Nanobody substitutions against a bacterial lactoylglutathione lyase family enzyme

The target is a catechol 2,3-dioxygenase-like lactoylglutathione lyase family enzyme: MSASSAGLPRGIDHIGMTVPDLEAAARFLTEAFGAVALYDNVTEDDPQQGPDAEETLGLPPGTSVQHMRMMRLGNGPSIELFEMRSPASRQKAAIASDYGLQHFAVYVDDVDAAVARFEAAGGHVLTAPKELLGIEKGAGNAFCYGRTPWGGLVELISWPGEAPWERTAPAPRYRPPPRD

Starting nanobody, numbered sequentially along the chain: EVQLQASGGGFVQPGGSLRLSCAASGYTDGYYFIGWFRQAPGKEREFVSAINIFADDITYYADSVKGRFTISRDNSKNTVYLQMNSLRAEDTATYYCAPLRGTDVVGRLAVADYWGQGTQVTVSS

The predicted pose of the binder on its target:
């Protein structure tokens, strides 16, 4: 390995997500997406808090981490769930125009079936599935946005067809491997 | 234990408007929605509307009230409102608010475990 590549990431390892009720969120991810709980790191009998934790983790003053759970989501990056108590919490989902992580997308083979699972698990789908357009247009390329029960924005996407951007892009776009 | 208190009912003519309020005391752990229900004499209690307590734009309405009723929330006062416009005689009922779990409202009849005192809405000429 060349020293010039040292420190470059191999990719996104996981996405962190603060939720109001960790057990309910984990259940939603399992029911909607087939996610699997891997391990807990922080539990209710030993919360992570105090000035050192605040500095290390970037927490607002007076914030404690009550519970953390790592969730495997298919063959892609994991979701790290956090339940926190904080006097600074707005107790509101971010809106789409807030700066920061706006949504994450999950690749599915069948967007209609994914919508049905998402809704049955308690998610709120914004529209019927729509075709991808422009340089993303291709046979079977479709998407649908939804909100989790706590208001998080998630995209359900499938792009099995060739799209115009692929002809000129310098590298392929990551596509999670098929599920077993 | 959270308690939800409905208020703002009254007597109104057809075509009129009322705004109901639902004040919470305590903290609702594990509940994602505040819902409005109503019960007319001799009828089953029925779902009217619900709002997500984390995302004010996630709302649900019974077909019978869509376009006439608007649910909203004032986060600073921990209060949920039901603005009822174009009221009709069939809207006459005792109105209740209650906490709901997330899956209770998606395409299903909502059932609340806890009920407080309701507020009477009477629509008559």
């Amino acid at each position: 390995m060349s020293a010039s590549s040292a420190g470059l990431p191999r990719g996104i390892d996981h996405i962190g997500m603060t939720v109001p009720d960790l057990e309910a969120a984990a259940r939603f991810l399992t029911e909607a997406f087939g996610a699997v709980a891997l391990y807990d790191n922080v539990t209710e009998d030993d919360p992570q808090q105090g000035p050192d934790a605040e500095e290390t983790l970037g927490l607002p003053p007076g914030t404690s981490v009550q519970h953390m759970r790592m969730m495997r989501l298919g063959n892609g990056p994991s979701i790290e769930l956090f339940e926190m108590r904080s006097p600074a919490s707005r107790q509101k989902a971010a809106i789409a125009s807030d700066y920061g992580l706006q949504h994450f997308a999950v690749y599915v083979d069948d967007v209609d079936a994914a919508v049905a699972r998402f809704e049955a698990a308690g998610g709120h789908v914004l529209t019927a599935p729509k075709e991808l357009l422009g340089i993303e247009k291709g046979a079977g390329n479709a998407f649908c946005y939804g909100r989790t029960p706590w208001g998080g924005l998630v995209e359900l996407i499938s792009w099995p067809g060739e799209a115009p951007w692929e002809r000129t892009a310098p590298a392929p776009r990551y596509r999670p491997p098929p599920r077993d | 234990e959270v308690q939800l208190q409905a208020s703002g009912g009254g007597f109104v003519q057809p075509g009129g408007s009322l705004r109901l309020s639902c004040a919470a005391s305590g903290y609702t752990d594990g509940y994602y929605f505040i819902g409005w229900f109503r019960q007319a004499p001799g009828k089953e209690r029925e779902f009217v509307s619900a709002i997500n307590i984390f995302a004010d734009d996630i709302t649900y309405y019974a077909d019978s009230v869509k376009g006439r009723f608007t649910i909203s929330r004032d986060n600073s006062k921990n209060t949920v409102y039901l603005q009822m416009n174009s009221l009709r005689a069939e809207d006459t009922a005792t109105y209740y608010c209650a906490p709901l779990r997330g899956t209770d409202v998606v395409g299903r009849l909502a059932v609340a475990d806890y009920w407080g005192q309701g507020t009477q809405v009477t629509v008559s000429s």

All structures and binding outcomes here are computed predictions, with no experimental measurements behind them.

Trial 1. Q: Would Y32I and I53Q be worth keeping over the reference, the best design so far? A: No, predicted binding declines sharply. In the starting nanobody, CDR1 residue Y32 rests against the target's P149, while I53 in CDR2 only grazes target Q91 and K92. The variant cannot be placed reliably. Losing a flat ring against proline may matter, but the two substitutions cannot be separated.

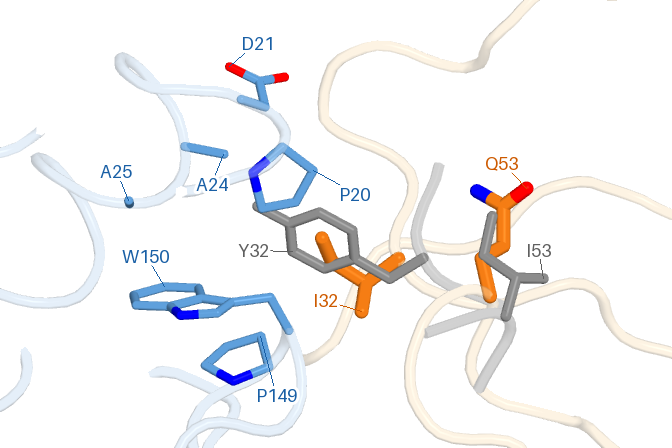
Y32I and I53Q near target P149 and W150, with old side chains gray, new ones orange and target residues blue. These views use one predicted model apiece and draw its polar contacts as dashes; some don't hold up in repeat predictions, and the text doesn't count them.

Trial 2. Q: True or false: Y27E, A55W and I58T strengthen binding. A: False; modelled binding gets much weaker, and no dependable pose emerges. In the reference, binder Y27 has no steady contact, A55 skims target A93, R147 and G151, and I58 packs against target H124 and R147. Tryptophan might crowd this part of CDR2, while threonine offers less nonpolar surface than isoleucine.

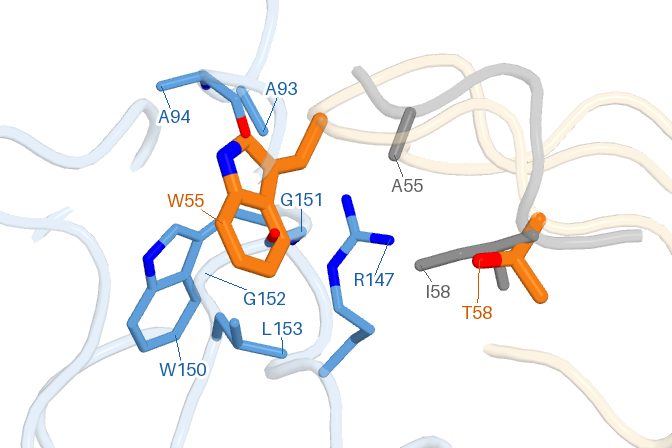
A55W and I58T, overlaid on the reference pose, near target A93, R147 and G151.

Trial 3. Q: Any binding benefit from N52L, I53L and T103G? A: None. The set is a large predicted liability, with an uncertain pose. Binder N52 hydrogen-bonds to the backbone of target P149, which a leucine side chain cannot do. That is a plausible cause, since I53 and CDR3 residue T103 make only glancing contacts.

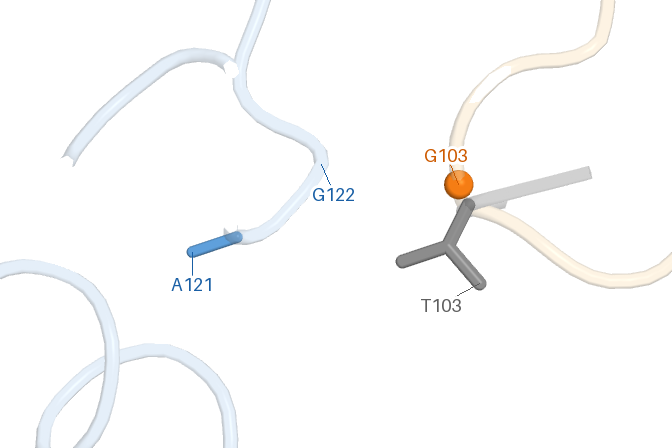
T103G, overlaid on the reference pose, near target A121 and G122.

Trial 4. Q: Is the G30S, F54Y, T103V variant a gain, a loss or neutral for binding? A: A predicted loss. In the reference, binder F54 lies against target P20 and W150 and shares a backbone hydrogen bond with target A93. Binder G30 and T103 hardly reach the target. With no trustworthy pose for the variant, the contacts do not identify a cause.

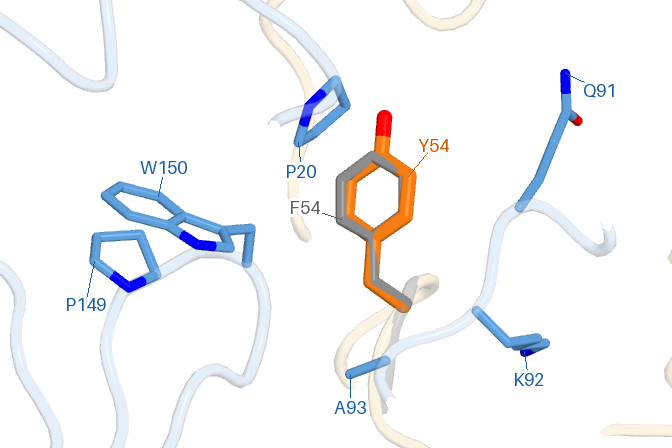
F54Y near target P20, A93 and W150.

Trial 5. Q: If Y32F, I58E and G102A were adopted, would they be worth keeping? A: Yes, predicted binding improves, and this becomes the reference. Binder F32 extends the tyrosine's packing on target P149 to D21, A24 and W150. Binder E58 trades packing on target H124 for a hydrogen bond, and forms a salt bridge with R147 while still lying against it. In CDR3, where glycine had no steady contact, A102 meets target G122 and P149, and its backbone hydrogen-bonds to H124. Binder I53 and N75 also gain hydrogen bonds to target K92, and V106 reaches target E119. Any of the substitutions could contribute.

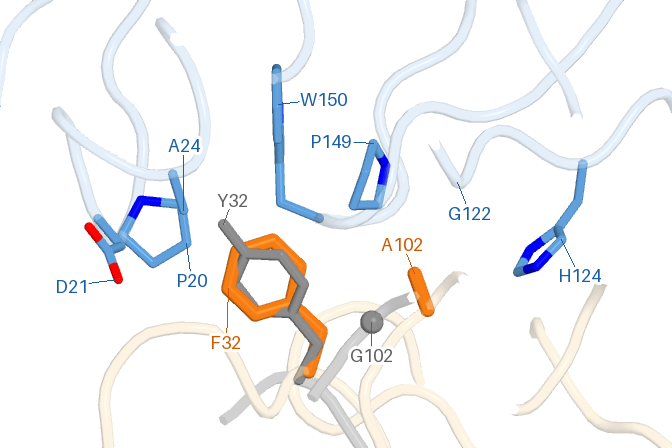
Y32F and G102A near target A24, G122, P149 and W150.

Trial 6. Q: True or false: F32A and D57E strengthen binding. A: False; computed binding falls steeply, and the pose is unresolved. Alanine removes the binder ring that spans target D21, A24, P149 and W150. Glutamate keeps the charge of binder D57, but its extra length might disturb the salt bridge to target R147.

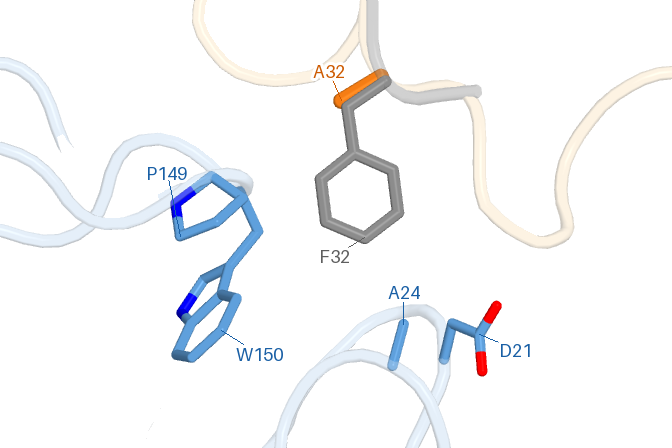
F32A, overlaid on the reference pose, near target A24, P149 and W150.

Trial 7. Q: Do N52M and E58D bring any binding benefit? A: No, they are a major predicted liability and leave the nanobody without a credible placement. Methionine lacks the amide that binder N52 offers to the backbone of target P149. Aspartate, shorter than glutamate, may struggle to reach target H124 and R147.

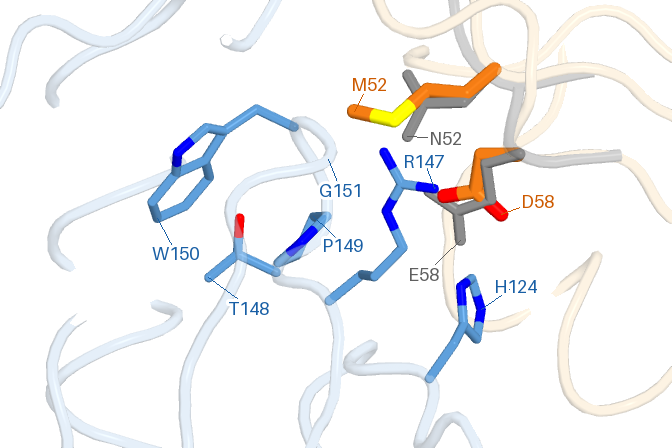
N52M and E58D, overlaid on the reference pose, near target H124, R147 and P149.

Trial 8. Q: Gain, loss or neutral: how does the F54D, E58L, V106I variant bind? A: A large modelled loss, with no reliable pose. Aspartate replaces a ring with a charge beside the largely nonpolar target P20 and W150, a likely mismatch. Leucine cannot keep binder E58's polar bonds, and isoleucine enlarges binder V106, which sits against target E119 and H124. Their separate effects are unknown.

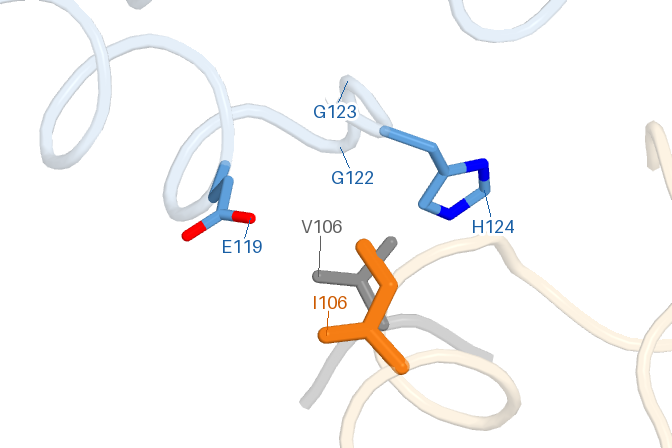
V106I, overlaid on the reference pose, near target E119 and H124.

Trial 9. Q: Would Y27S, F32D and V106R be worth adopting? A: No, binding is expected to decline greatly, and the pose is doubtful. Binder Y27 only brushes the target, whereas F32D swaps a well-packed ring for a negative charge near target D21. Arginine at binder position 106 could in principle pair with target E119, but the model cannot establish that.

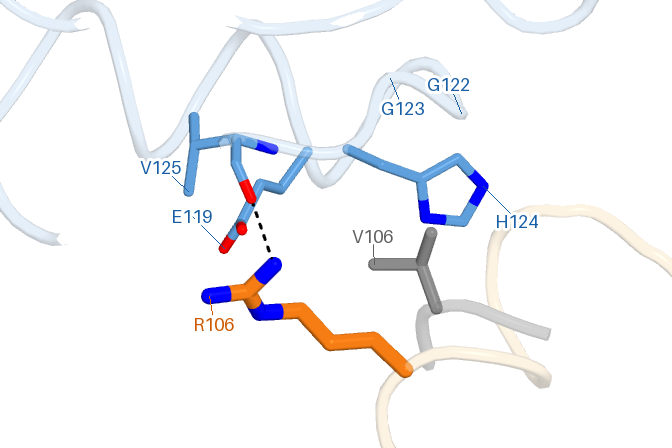
V106R near target E119 and H124.

Trial 10. Q: True or false: F54Y, D57S and T103Y strengthen binding. A: False; predicted binding gets weaker. Binder Y54 keeps the contacts with target P20 and A93 but loses W150. Serine gives up the salt bridge to target R147, and binder E58 stops packing on that arginine. Binder Y103 gains packing on target A120, while binder R101 approaches the like-charged target R27. The looser hold on R147 may be part of the cost.

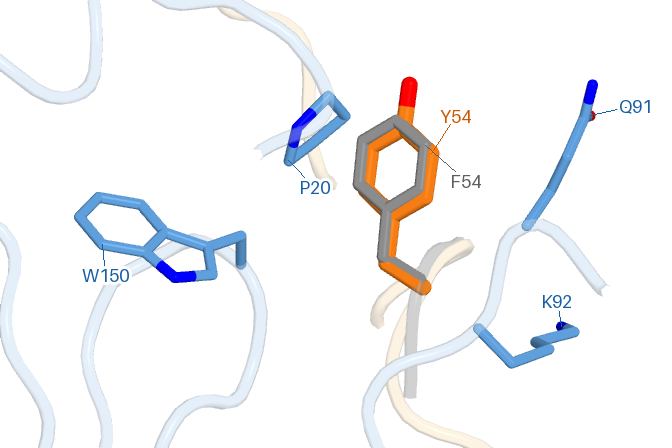
F54Y near target P20 and W150.

Trial 11. Q: Is there any binding benefit from F54Y and E58I? A: Yes, a predicted benefit, and the variant becomes the reference. Binder Y54 preserves phenylalanine's packing on target P20 and W150 and its backbone bond to A93. The restored I58 packs on target H124 and R147, so glutamate's polar bonds appear dispensable. Binder T103 settles against target A121, although binder N75 loses its bond to K92 and V106 leaves H124. The contacts do not clearly explain the gain, but F54Y alone seems unlikely to account for the losses in trials 4 and 10.

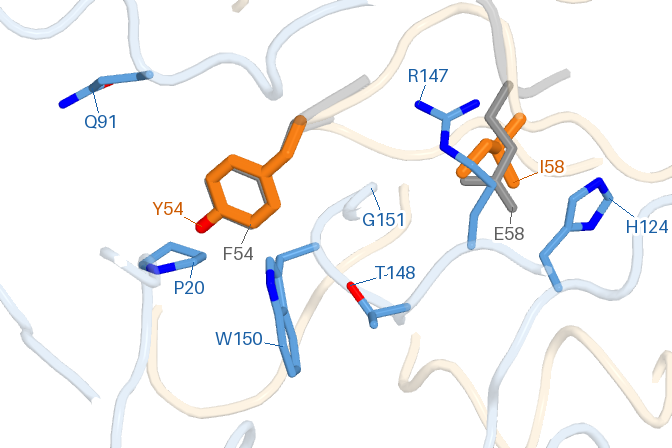
F54Y and E58I near target P20, H124, R147 and W150.

Trial 12. Q: Should the Y54E, D56Y, T59I variant be labelled a binding gain, loss or neutral? A: A heavy predicted loss, without a convincing pose. Glutamate removes the binder's ring from target P20 and W150, and tyrosine cannot replace binder D56's salt bridge to target K92. Either could be costly, while binder T59 has only a faint contact with target H124 to lose.

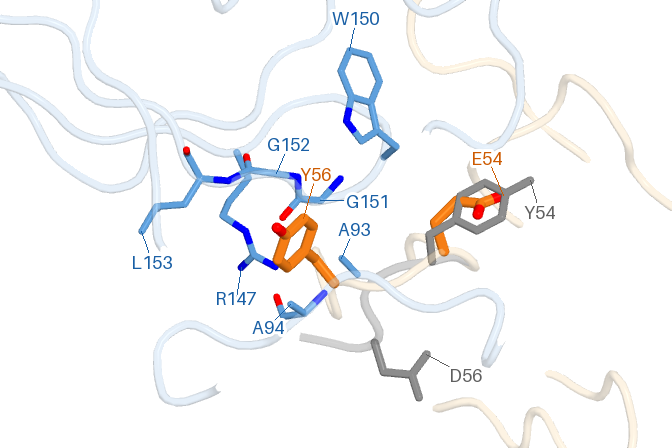
Y54E and D56Y, overlaid on the reference pose, near target A93, R147 and W150.

Trial 13. Q: If F32W and V106L were adopted, would they be worth keeping? A: No, modelled binding declines a great deal. Binder W32 adds target P20 and D21 to phenylalanine's contacts, and binder D29 gains a salt bridge to target R27. However, binder G30 loses its backbone hydrogen bond to target D21, and L106 keeps target E119 but loses G122. The larger side chains may shift the loops unfavorably despite the added contacts.

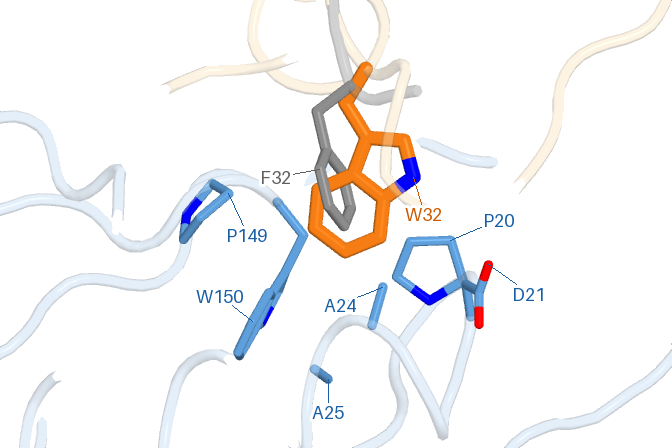
F32W near target P20, D21, A24, P149 and W150.

Trial 14. Q: True or false: G30T and A102T strengthen binding. A: False; computed binding is far weaker. Binder T30 only grazes target D21, losing glycine's backbone hydrogen bond. Binder T102 retains alanine's packing on target G122 and P149, and F32 gains contact with D21, but T103 slips off target A121. Branched threonine may fit these loop positions poorly.

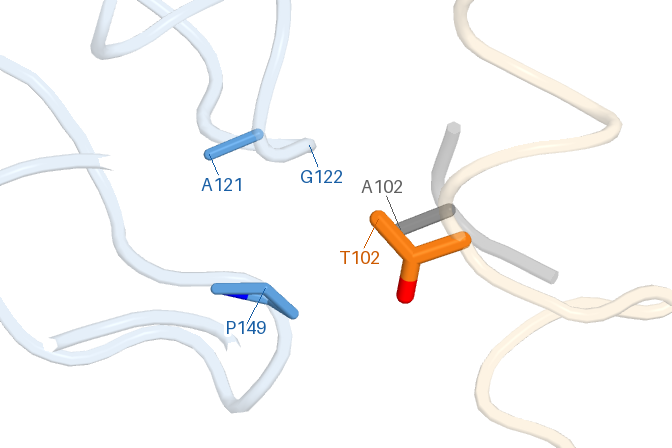
A102T near target A121, G122 and P149.

Trial 15. Q: Any binding benefit from F32Y and V106P? A: None; the pair is a severe predicted liability. Binder Y32 touches the same target residues as phenylalanine: A24, P149 and W150. Proline loses binder V106's packing on target E119 and G122 and may reshape CDR3. It is the likelier cause, though a cost from tyrosine's hydroxyl cannot be excluded.

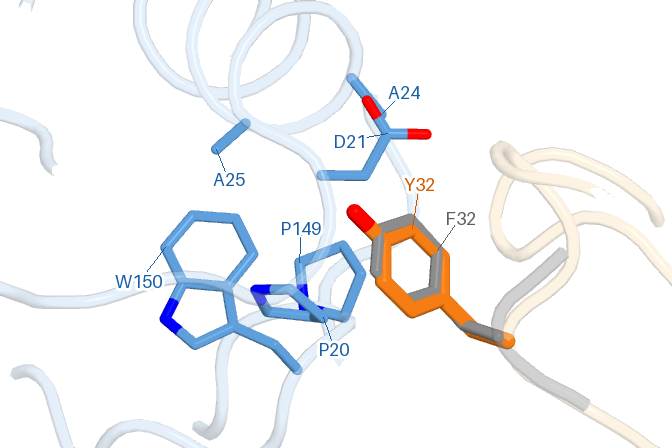
F32Y near target A24, P149 and W150.

The best design overall comes from trial 11 and differs from the start by Y32F, F54Y and G102A. It is predicted to bind far better than the starting nanobody, with moderate confidence in its interface.

Final sequence: EVQLQASGGGFVQPGGSLRLSCAASGYTDGYFFIGWFRQAPGKEREFVSAINIYADDITYYADSVKGRFTISRDNSKNTVYLQMNSLRAEDTATYYCAPLRATDVVGRLAVADYWGQGTQVTVSS

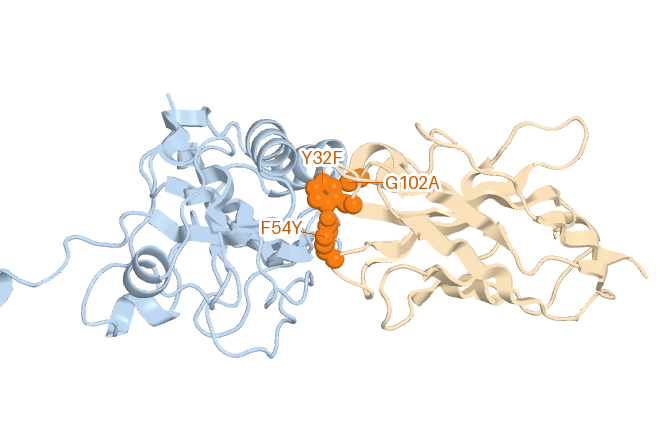
The final complex, with the target pale blue, the binder pale orange and side chains that differ from the start as orange spheres.

The predictions favor aromatic rings at two binder positions: phenylalanine at 32 against target A24, P149 and W150, and tyrosine or phenylalanine at 54 against target P20 and W150. Around these, they favor binder G30 and N52 for hydrogen bonds to target D21 and P149, and binder D56 and D57 for salt bridges to target K92 and R147. Binder I58 packs on target H124 and R147, where glutamate is also tolerated, and framework residue Y60 hydrogen-bonds to H124. In CDR3, compact A102, T103 and V106 suit the target surface around E119, A121 and G122.

The predictions argue against replacing either ring with a small or acidic residue, removing the polar groups at binder positions 52, 56 and 57, enlarging positions 30, 32 or 102, and putting longer side chains or proline at 106. Because every trial combines substitutions, these preferences remain inferences.